# Redesigning a nanobody against a Spongiibacter cytochrome c5 family protein

Target, a Spongiibacter cytochrome c5 family protein: MKIWPIPVGVMLLWCAPFVGAETGKSGEEVYQAICQACHASGVGNAPVMGDPVAWSSRAEAGMEALYDHAINGLSDKGVMPPMGMCMQCSEEEVKAAVDYILEQSR

Starting nanobody, numbered sequentially rather than by an antibody scheme: QVQLQESGGGLVQAGGSLRLSCAVSGIDFDSAFMYWYRQAPGKQRELVAIIGFLDITNYADSAKGRFTISRDNTKNTVYLQMDNLKPEDTAVYYCNAYDSRGRYWGQGTQVTVSS

In silico complex, binder last:
Amino acid sequence: MKIWPIPVGVMLLWCAPFVGAETGKSGEEVYQAICQACHASGVGNAPVMGDPVAWSSRAEAGMEALYDHAINGLSDKGVMPPMGMCMQCSEEEVKAAVDYILEQSR
Amino acid sequence: QVQLQESGGGLVQAGGSLRLSCAVSGIDFDSAFMYWYRQAPGKQRELVAIIGFLDITNYADSAKGRFTISRDNTKNTVYLQMDNLKPEDTAVYYCNAYDSRGRYWGQGTQVTVSS
């Protein structure tokens, strides 16, 4: 009796074809690559990461609004450029950077 | 009204250099984000470089190390210095501004790099 590919390894080895792991930058990686140029020191009236008052008031508009402002830009209280000037980010990577900033600003 | 006027395009041999200029009027230039885009025949327009205020810049991977974006706020002008040009840099180059009132486009300048 010699039939052993037990499907257990197959299901858990959903080894997607993984040359594509070059994507999926973390929110921290995105933040450090470009977002910190404004959000670390408050350049251009940017809300500073780590300031819970600045970020809690902005988060009151909802996460969808924060993501939209980061992706499409905002000029209400200063000029936040679309995608935070990131040229190599997906929208999901920009959203992850927003999440990172909020987590660091609690 | 807002006007963006590109200049400095032309024909250049591979390995050569060009400097593009974009003169801007009708906006608060000092507080605007300035962009260079390009569009090659049959391709989508792609972002090449960005400059914000306080010398904050970013570049597409295809431009890093060869192109330099800069601004002169006394002349309301943004520049793109393009060095070591390659045939794949051939495109119409567009200036773009983003400020508190919106986004504005220039009419474009043709850059052609012969091999």
């Amino acid at each position: 009796m010699k039939i052993w590919p037990i499907p257990v390894g197959v299901m858990l080895l959903w080894c997607a074809p993984f040359v594509g792991a070059e994507t999926g930058k973390s929110g921290e990686e995105v933040y450090q690559a470009i977002c910190q140029a404004c959000h670390a020191s408050g350049v251009g009236n940017a809300p500073v990461m780590g300031d819970p008052v600045a970020w809690s008031s902005r988060a009151e508009a909802g996460m969808e609004a924060l993501y939209d402002h980061a992706i499409n830009g905002l000029s209400d209280k200063g000029v936040m450029p679309p995608m935070g000037m990131c040229m190599q980010c997906s929208e999901e990577e920009v959203k992850a950077a927003v999440d990172y900033i909020l987590e660091q600003s609690r | 009204q807002v006007q963006l006027q590109e200049s400095g395009g032309g024909l250049v041999q591979a390995g050569g250099s060009l400097r593009l200029s974009c003169a801007v009027s009708g906006i608060d230039f000092d507080s605007a984000f300035m962009y260079w885009y390009r569009q090659a025949p049959g391709k989508q327009r792609e972002l090449v470089a960005i400059i914000g205020f306080l010398d904050i810049t970013n570049y597409a991977d295809s431009a890093k190390g060869r192109f330099t974006i800069s601004r002169d706020n006394t002349k309301n002008t943004v520049y793109l210095q393009m060095d070591n040009l390659k045939p794949e840099d051939t495109a119409v180059y567009y200036c773009n501004a983003y400020d508190s009132r919106g986004r504005y486009w220039g009419q474009g300048t043709q850059v052609t790099v012969s091999s």

Every structure and binding outcome here came from computation, not experiment.

## 1. Binder positions 58, 59 and 100

N58->V, Y59->R and S100->A probably left the binder holding the target less tightly, and the mutant could not be placed reliably. In the starting design, CDR2 residue N58 had touched target I34 and M87 and hydrogen-bonded to the M85 backbone, a bond valine's side chain cannot make. The backbones of binder Y59 and S100 had bonded to target Q88 and S75, respectively. The starting design remained the current lead.

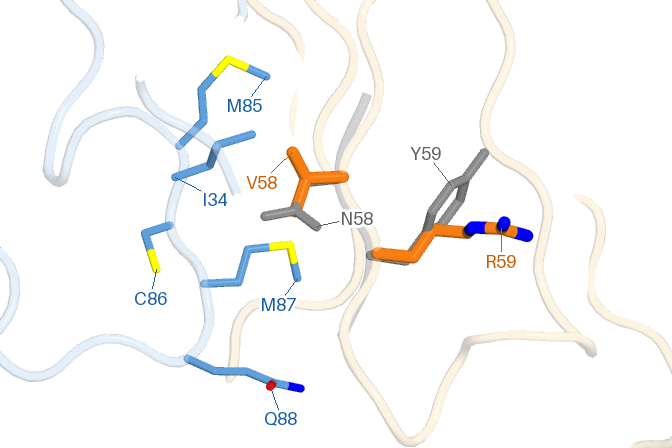
N58->V and Y59->R near target I34, M85, M87 and Q88, with old side chains gray, new ones orange and target residues blue. In every panel, a dashed line is a polar contact in that particular model; some don't hold up in repeat predictions, and the text doesn't count them.

## 2. Binder positions 33, 58 and 59

In terms of predicted binding, F33->Y, N58->M and Y59->I were a step backward and were dropped. No dependable complex emerged. F33, in CDR1, had rested against target V79, P81 and M85, a nonpolar patch that might accommodate an added hydroxyl poorly. Methionine also removed the polar amide at binder position 58, so the cause was unresolved.

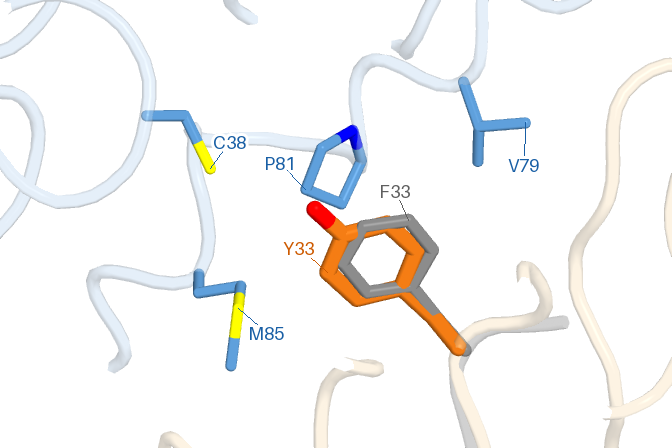
F33->Y near target V79, P81 and M85.

## 3. Binder positions 98 and 99

With Y98->W and D99->E, binding was likely to be better, and this mutant became the current lead. In CDR3, Y98 had hydrogen-bonded to the target L74 backbone and touched V79, P81 and P82. Tryptophan kept the proline contacts and spread across G73, L74 and S75, suggesting that its broader ring suited this loop. Binder residue 99 only grazed target S75 in either form, while binder S100 lost its backbone bond to S75.

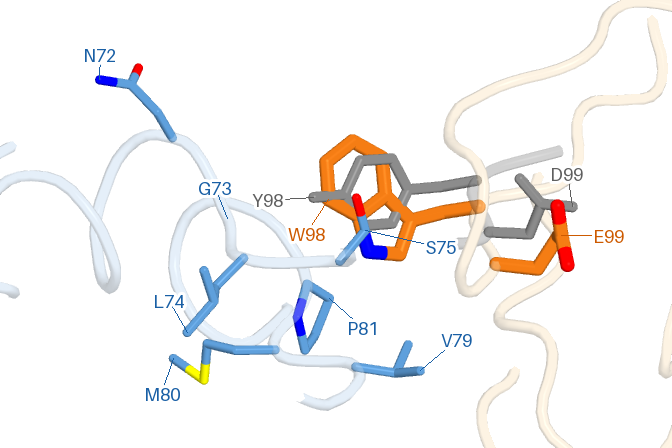
Y98->W and D99->E near target G73, L74, S75, V79 and P81.

## 4. Binder positions 58 and 102

For predicted binding, N58->D and G102->E were strongly detrimental and were discarded. The mutant had no trustworthy placement. Unlike asparagine, aspartate cannot donate a side-chain hydrogen bond to the target M85 backbone, and it would bring charge near M87. Glutamate might also have crowded CDR3, where glycine had lain lightly against target S75.

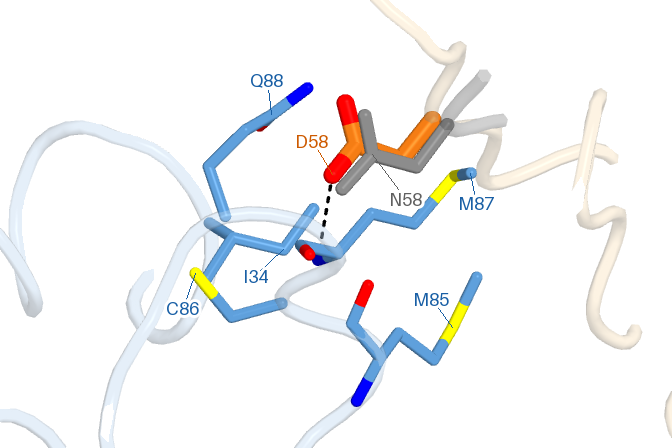
N58->D near target I34, M85 and M87.

## 5. Binder positions 57 and 100

Put simply, T57->N and S100->R were predicted to make the binder stick much as before, and neither was kept. Binder residue 57 still only skimmed target I34 and M85. S100 had brushed target S75, D76 and V79, whereas R100 bonded to S75 through its backbone, an interaction that did not require arginine's side chain.

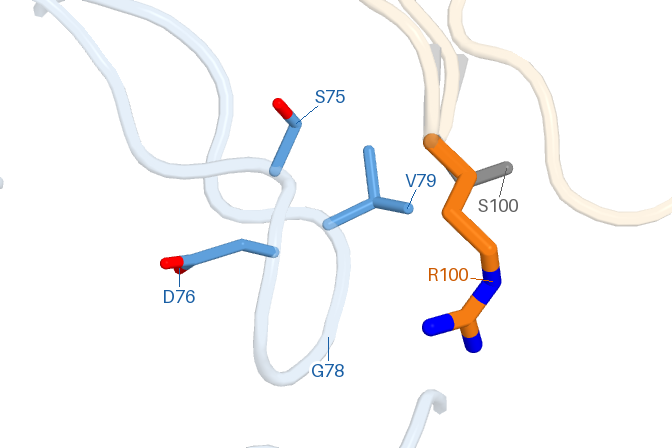
S100->R near target S75, D76 and V79.

## 6. Binder positions 53 and 59

In the F53->R and Y59->S mutant, modelled recognition of the target was intact, and the current lead stood. Arginine lay against target V43 and G44 as phenylalanine had, and serine preserved the binder's backbone bond to target Q88. Neither aromatic ring therefore seemed essential.

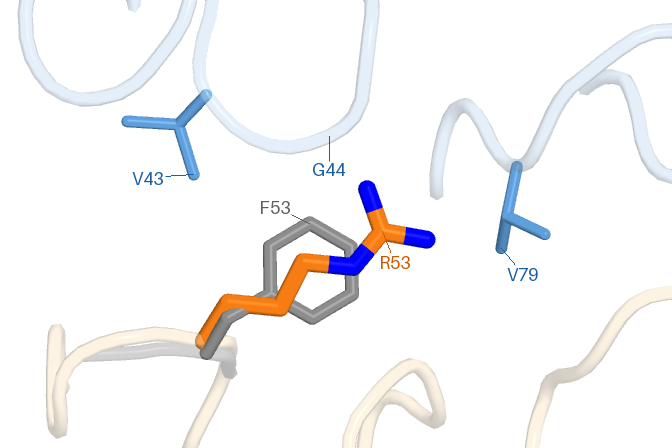
F53->R near target V43 and G44.

## 7. Binder positions 51, 58 and 99

I51->V, N58->T and E99->A probably left the binder gripping the target more tightly, and all were carried forward. Threonine preserved asparagine's hydrogen bond to the target M85 backbone, while its close contacts shifted from M87 to I34 and M85. A hydroxyl beside a methyl group plausibly suited this mixed polar and nonpolar site. Binder V51 stayed marginal to target M85, and A99 grazed V79 as well as S75, though no replacement was tested alone.

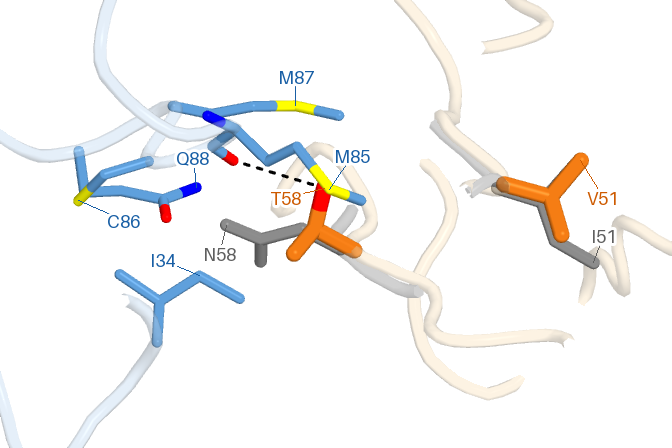
N58->T and I51->V near target I34, M85 and M87.

## 8. Binder positions 31 and 100

In terms of computed binding, S31->L and S100->R were an improvement, and the mutant became the current lead. Serine 100 had only skirted target S75 and V79. Arginine now hydrogen-bonded to the target D76 backbone and leaned on V79, as suits a long aliphatic chain with a polar tip. CDR1 residue 31 remained barely in reach of V79. Because R100 had brought no gain in mutant 5, any benefit apparently depended on the surrounding replacements.

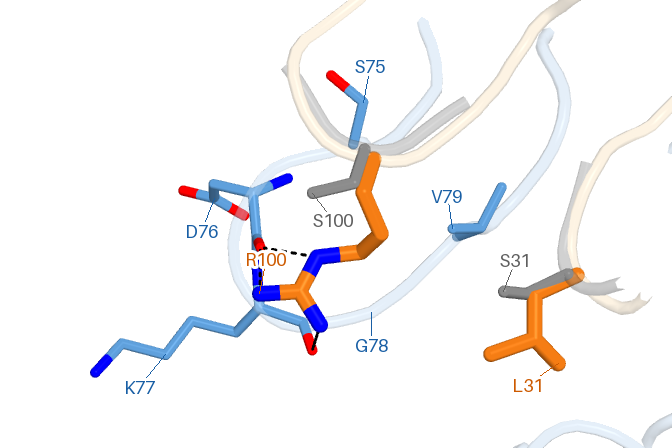
S100->R and S31->L near target S75, D76 and V79.

## 9. Binder positions 59 and 102

With Y59->I and G102->N, binding was likely to be far poorer, so both were rejected. I59 lost the backbone bond to target Q88 and merely brushed M87, while N102 lacked even glycine's light contact with S75. Binder W98 lost its contact with S75 and the backbone of target L74 and M80 no longer hydrogen-bonded to it, as both had in the current lead. New contacts from binder F53, I56 and W98 to target V79, M85 and M80, respectively, evidently did not compensate.

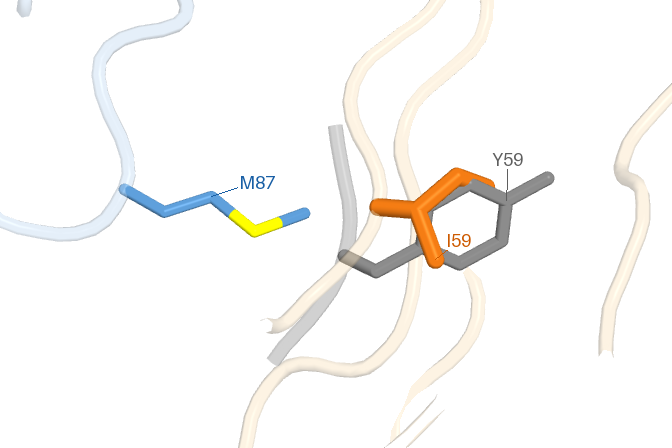
Y59->I near target M87.

## 10. Binder positions 31 and 57

For modelled binding, L31->M and T57->I were detrimental and were not retained. Methionine grazed target G44 in addition to V79, and residue 57 stayed at the fringe of target M85. Binder I56 even gained contact with M85, so the contacts did not explain the decline.

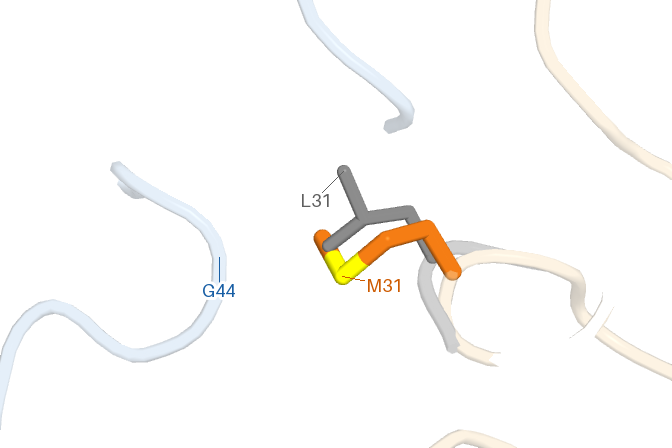
L31->M near target G44.

## 11. Binder positions 54 and 59

Put simply, L54->Y and Y59->Q were expected to make the binder stick less tightly, leaving the current lead in place. Tyrosine met target V43 as leucine had, but Q59 lost the backbone bond to target Q88 and only skimmed M87. Since serine had preserved this bond, its loss might have reflected a shifted backbone rather than a need for tyrosine.

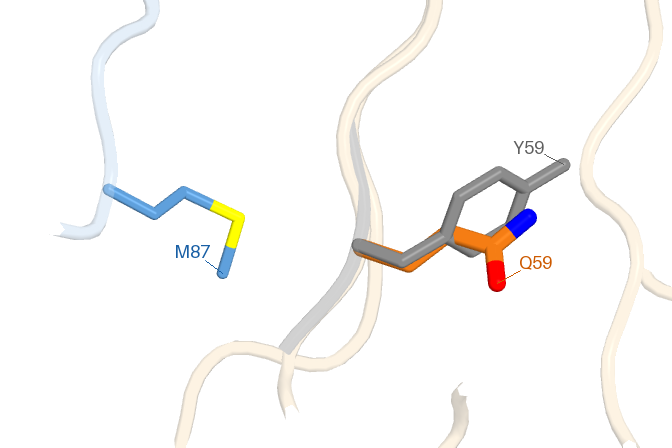
Y59->Q near target M87.

## 12. Binder positions 31, 102 and 103

In the L31->Y, G102->F and R103->Q mutant, predicted recognition was far poorer, and the replacements were dropped. No credible binding arrangement was found. The original residues had made only glancing contacts with target V79, S75 and P82, respectively. A bulky ring in place of glycine might have distorted CDR3, although the other replacements could also have contributed.

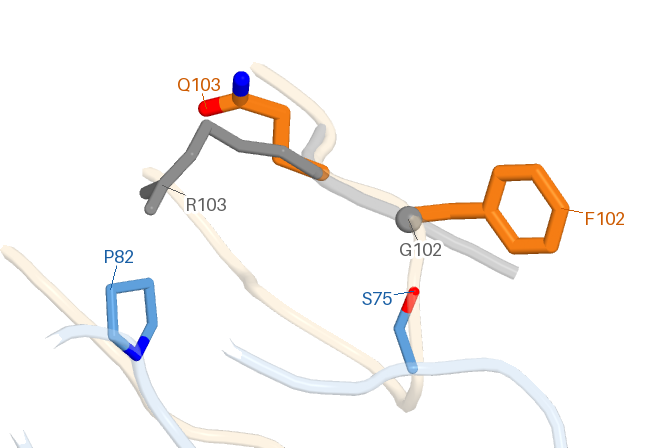
R103->Q and G102->F near target S75 and P82, with the mutant laid onto the earlier design's pose.

## 13. Binder positions 99 and 102

A99->H and G102->N probably left the binder holding the target much less tightly, and neither was kept. Alanine's light contacts with target S75 and V79 vanished, as did glycine's with S75. Binder W98 lost its contact and hydrogen bond with target L74, and Y59 lost its bond to target Q88. The contacts gained in mutant 9 reappeared. Every mutant lacking G102 had fared far worse, suggesting a need for glycine's small size or flexibility, although it was never replaced alone.

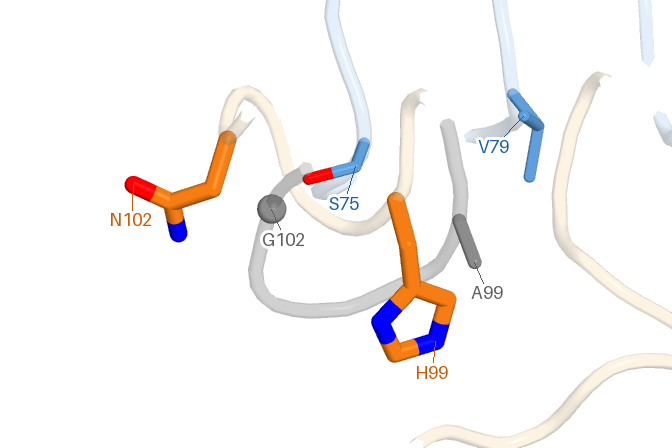
A99->H and G102->N near target S75 and V79.

## 14. Binder positions 53 and 54

In terms of predicted binding, F53->P and L54->G were an improvement, and this mutant became the current lead. Proline kept phenylalanine's contact with target G44 but not V43, and glycine barely reached V43, where leucine had rested. Elsewhere, binder L31, I56 and R100 gained contacts with target G44, M85 and G78, respectively. A smaller, reshaped CDR2 turn may have let neighboring residues settle closer.

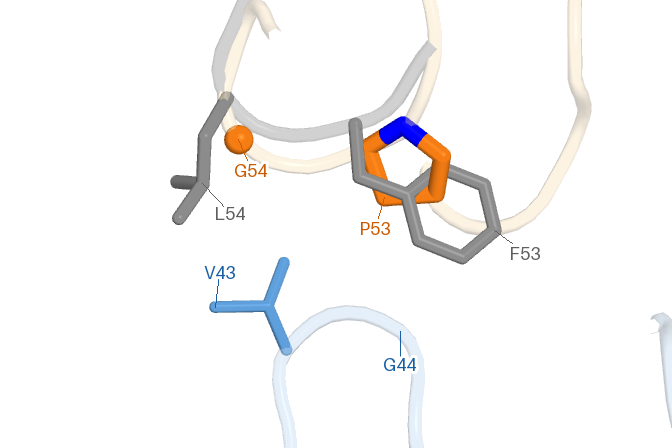
F53->P and L54->G near target V43 and G44.

## 15. Binder positions 100 and 101

With R100->N and R101->D, binding was likely to be poorer, and the current lead was retained. The shorter asparagine lost arginine's bond to the target D76 backbone and its close contacts with G78 and V79, only brushing S75 and V79. D101 preserved the backbone-to-backbone bond with target S75. This pointed toward position 100, although added negative charge near target D76 might also have mattered.

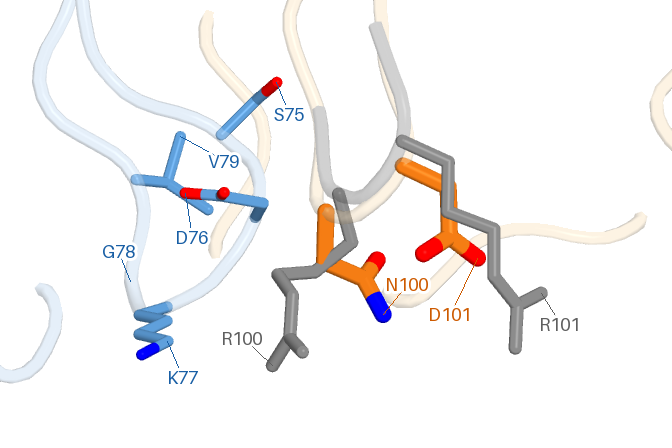
R100->N and R101->D near target S75, D76, G78 and V79.

## 16. Binder positions 53 and 98

For computed binding, P53->Q and W98->V were strongly detrimental and were rejected. The complex could not be modelled with certainty. Tryptophan had covered target G73, L74, S75, P81 and P82 and hydrogen-bonded to the L74 and M80 backbones, a span valine could hardly match. Binder P53 had touched target G44, but phenylalanine and arginine had been tolerated there earlier, making W98 the likelier source of the loss.

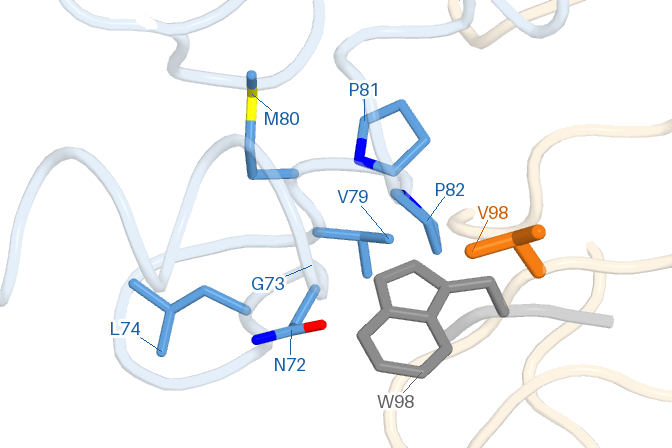
W98->V near target G73, L74, M80, P81 and P82.

## The final design

Mutant 14 was the best overall, with a confidently modelled interface and far better predicted binding than the starting design. It carried S31->L, I51->V, F53->P, L54->G, N58->T, Y98->W, D99->A and S100->R.

Final sequence: QVQLQESGGGLVQAGGSLRLSCAVSGIDFDLAFMYWYRQAPGKQRELVAIVGPGDITTYADSAKGRFTISRDNTKNTVYLQMDNLKPEDTAVYYCNAWARRGRYWGQGTQVTVSS

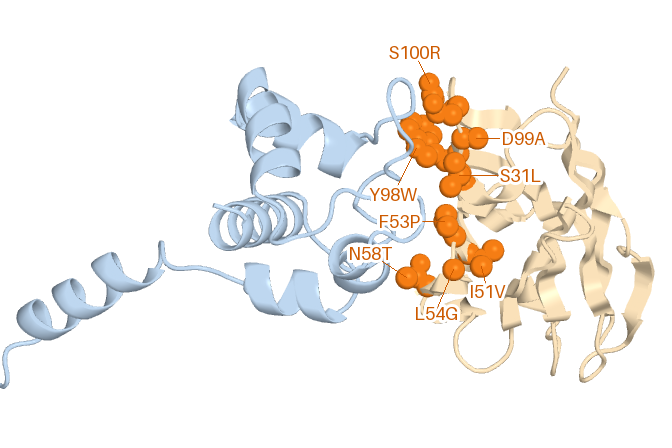
The whole final complex, with the target pale blue, the binder pale orange and side chains that differ from the start as orange spheres.

The predictions favored a broad aromatic residue at binder position 98, against the target loop from G73 to P82, and a long hydrogen-bond donor at 100, reaching target D76, G78 and V79. The backbones of binder residues 101 and 102 bonded to target S75. Nonpolar binder F33, L47, I50 and I56 covered the patch around target M85 and M87, supported by a small hydrogen-bonding side chain at 58 and a backbone bond from 59 to target Q88. Near target V43 and G44, the compact binder pair P53 and G54 was preferred.

The changes to avoid, inferred from combined replacements, were adding a side chain at binder position 102, shrinking W98, shortening R100, placing acidic or purely nonpolar residues at 58, and disturbing the backbone bond at 59.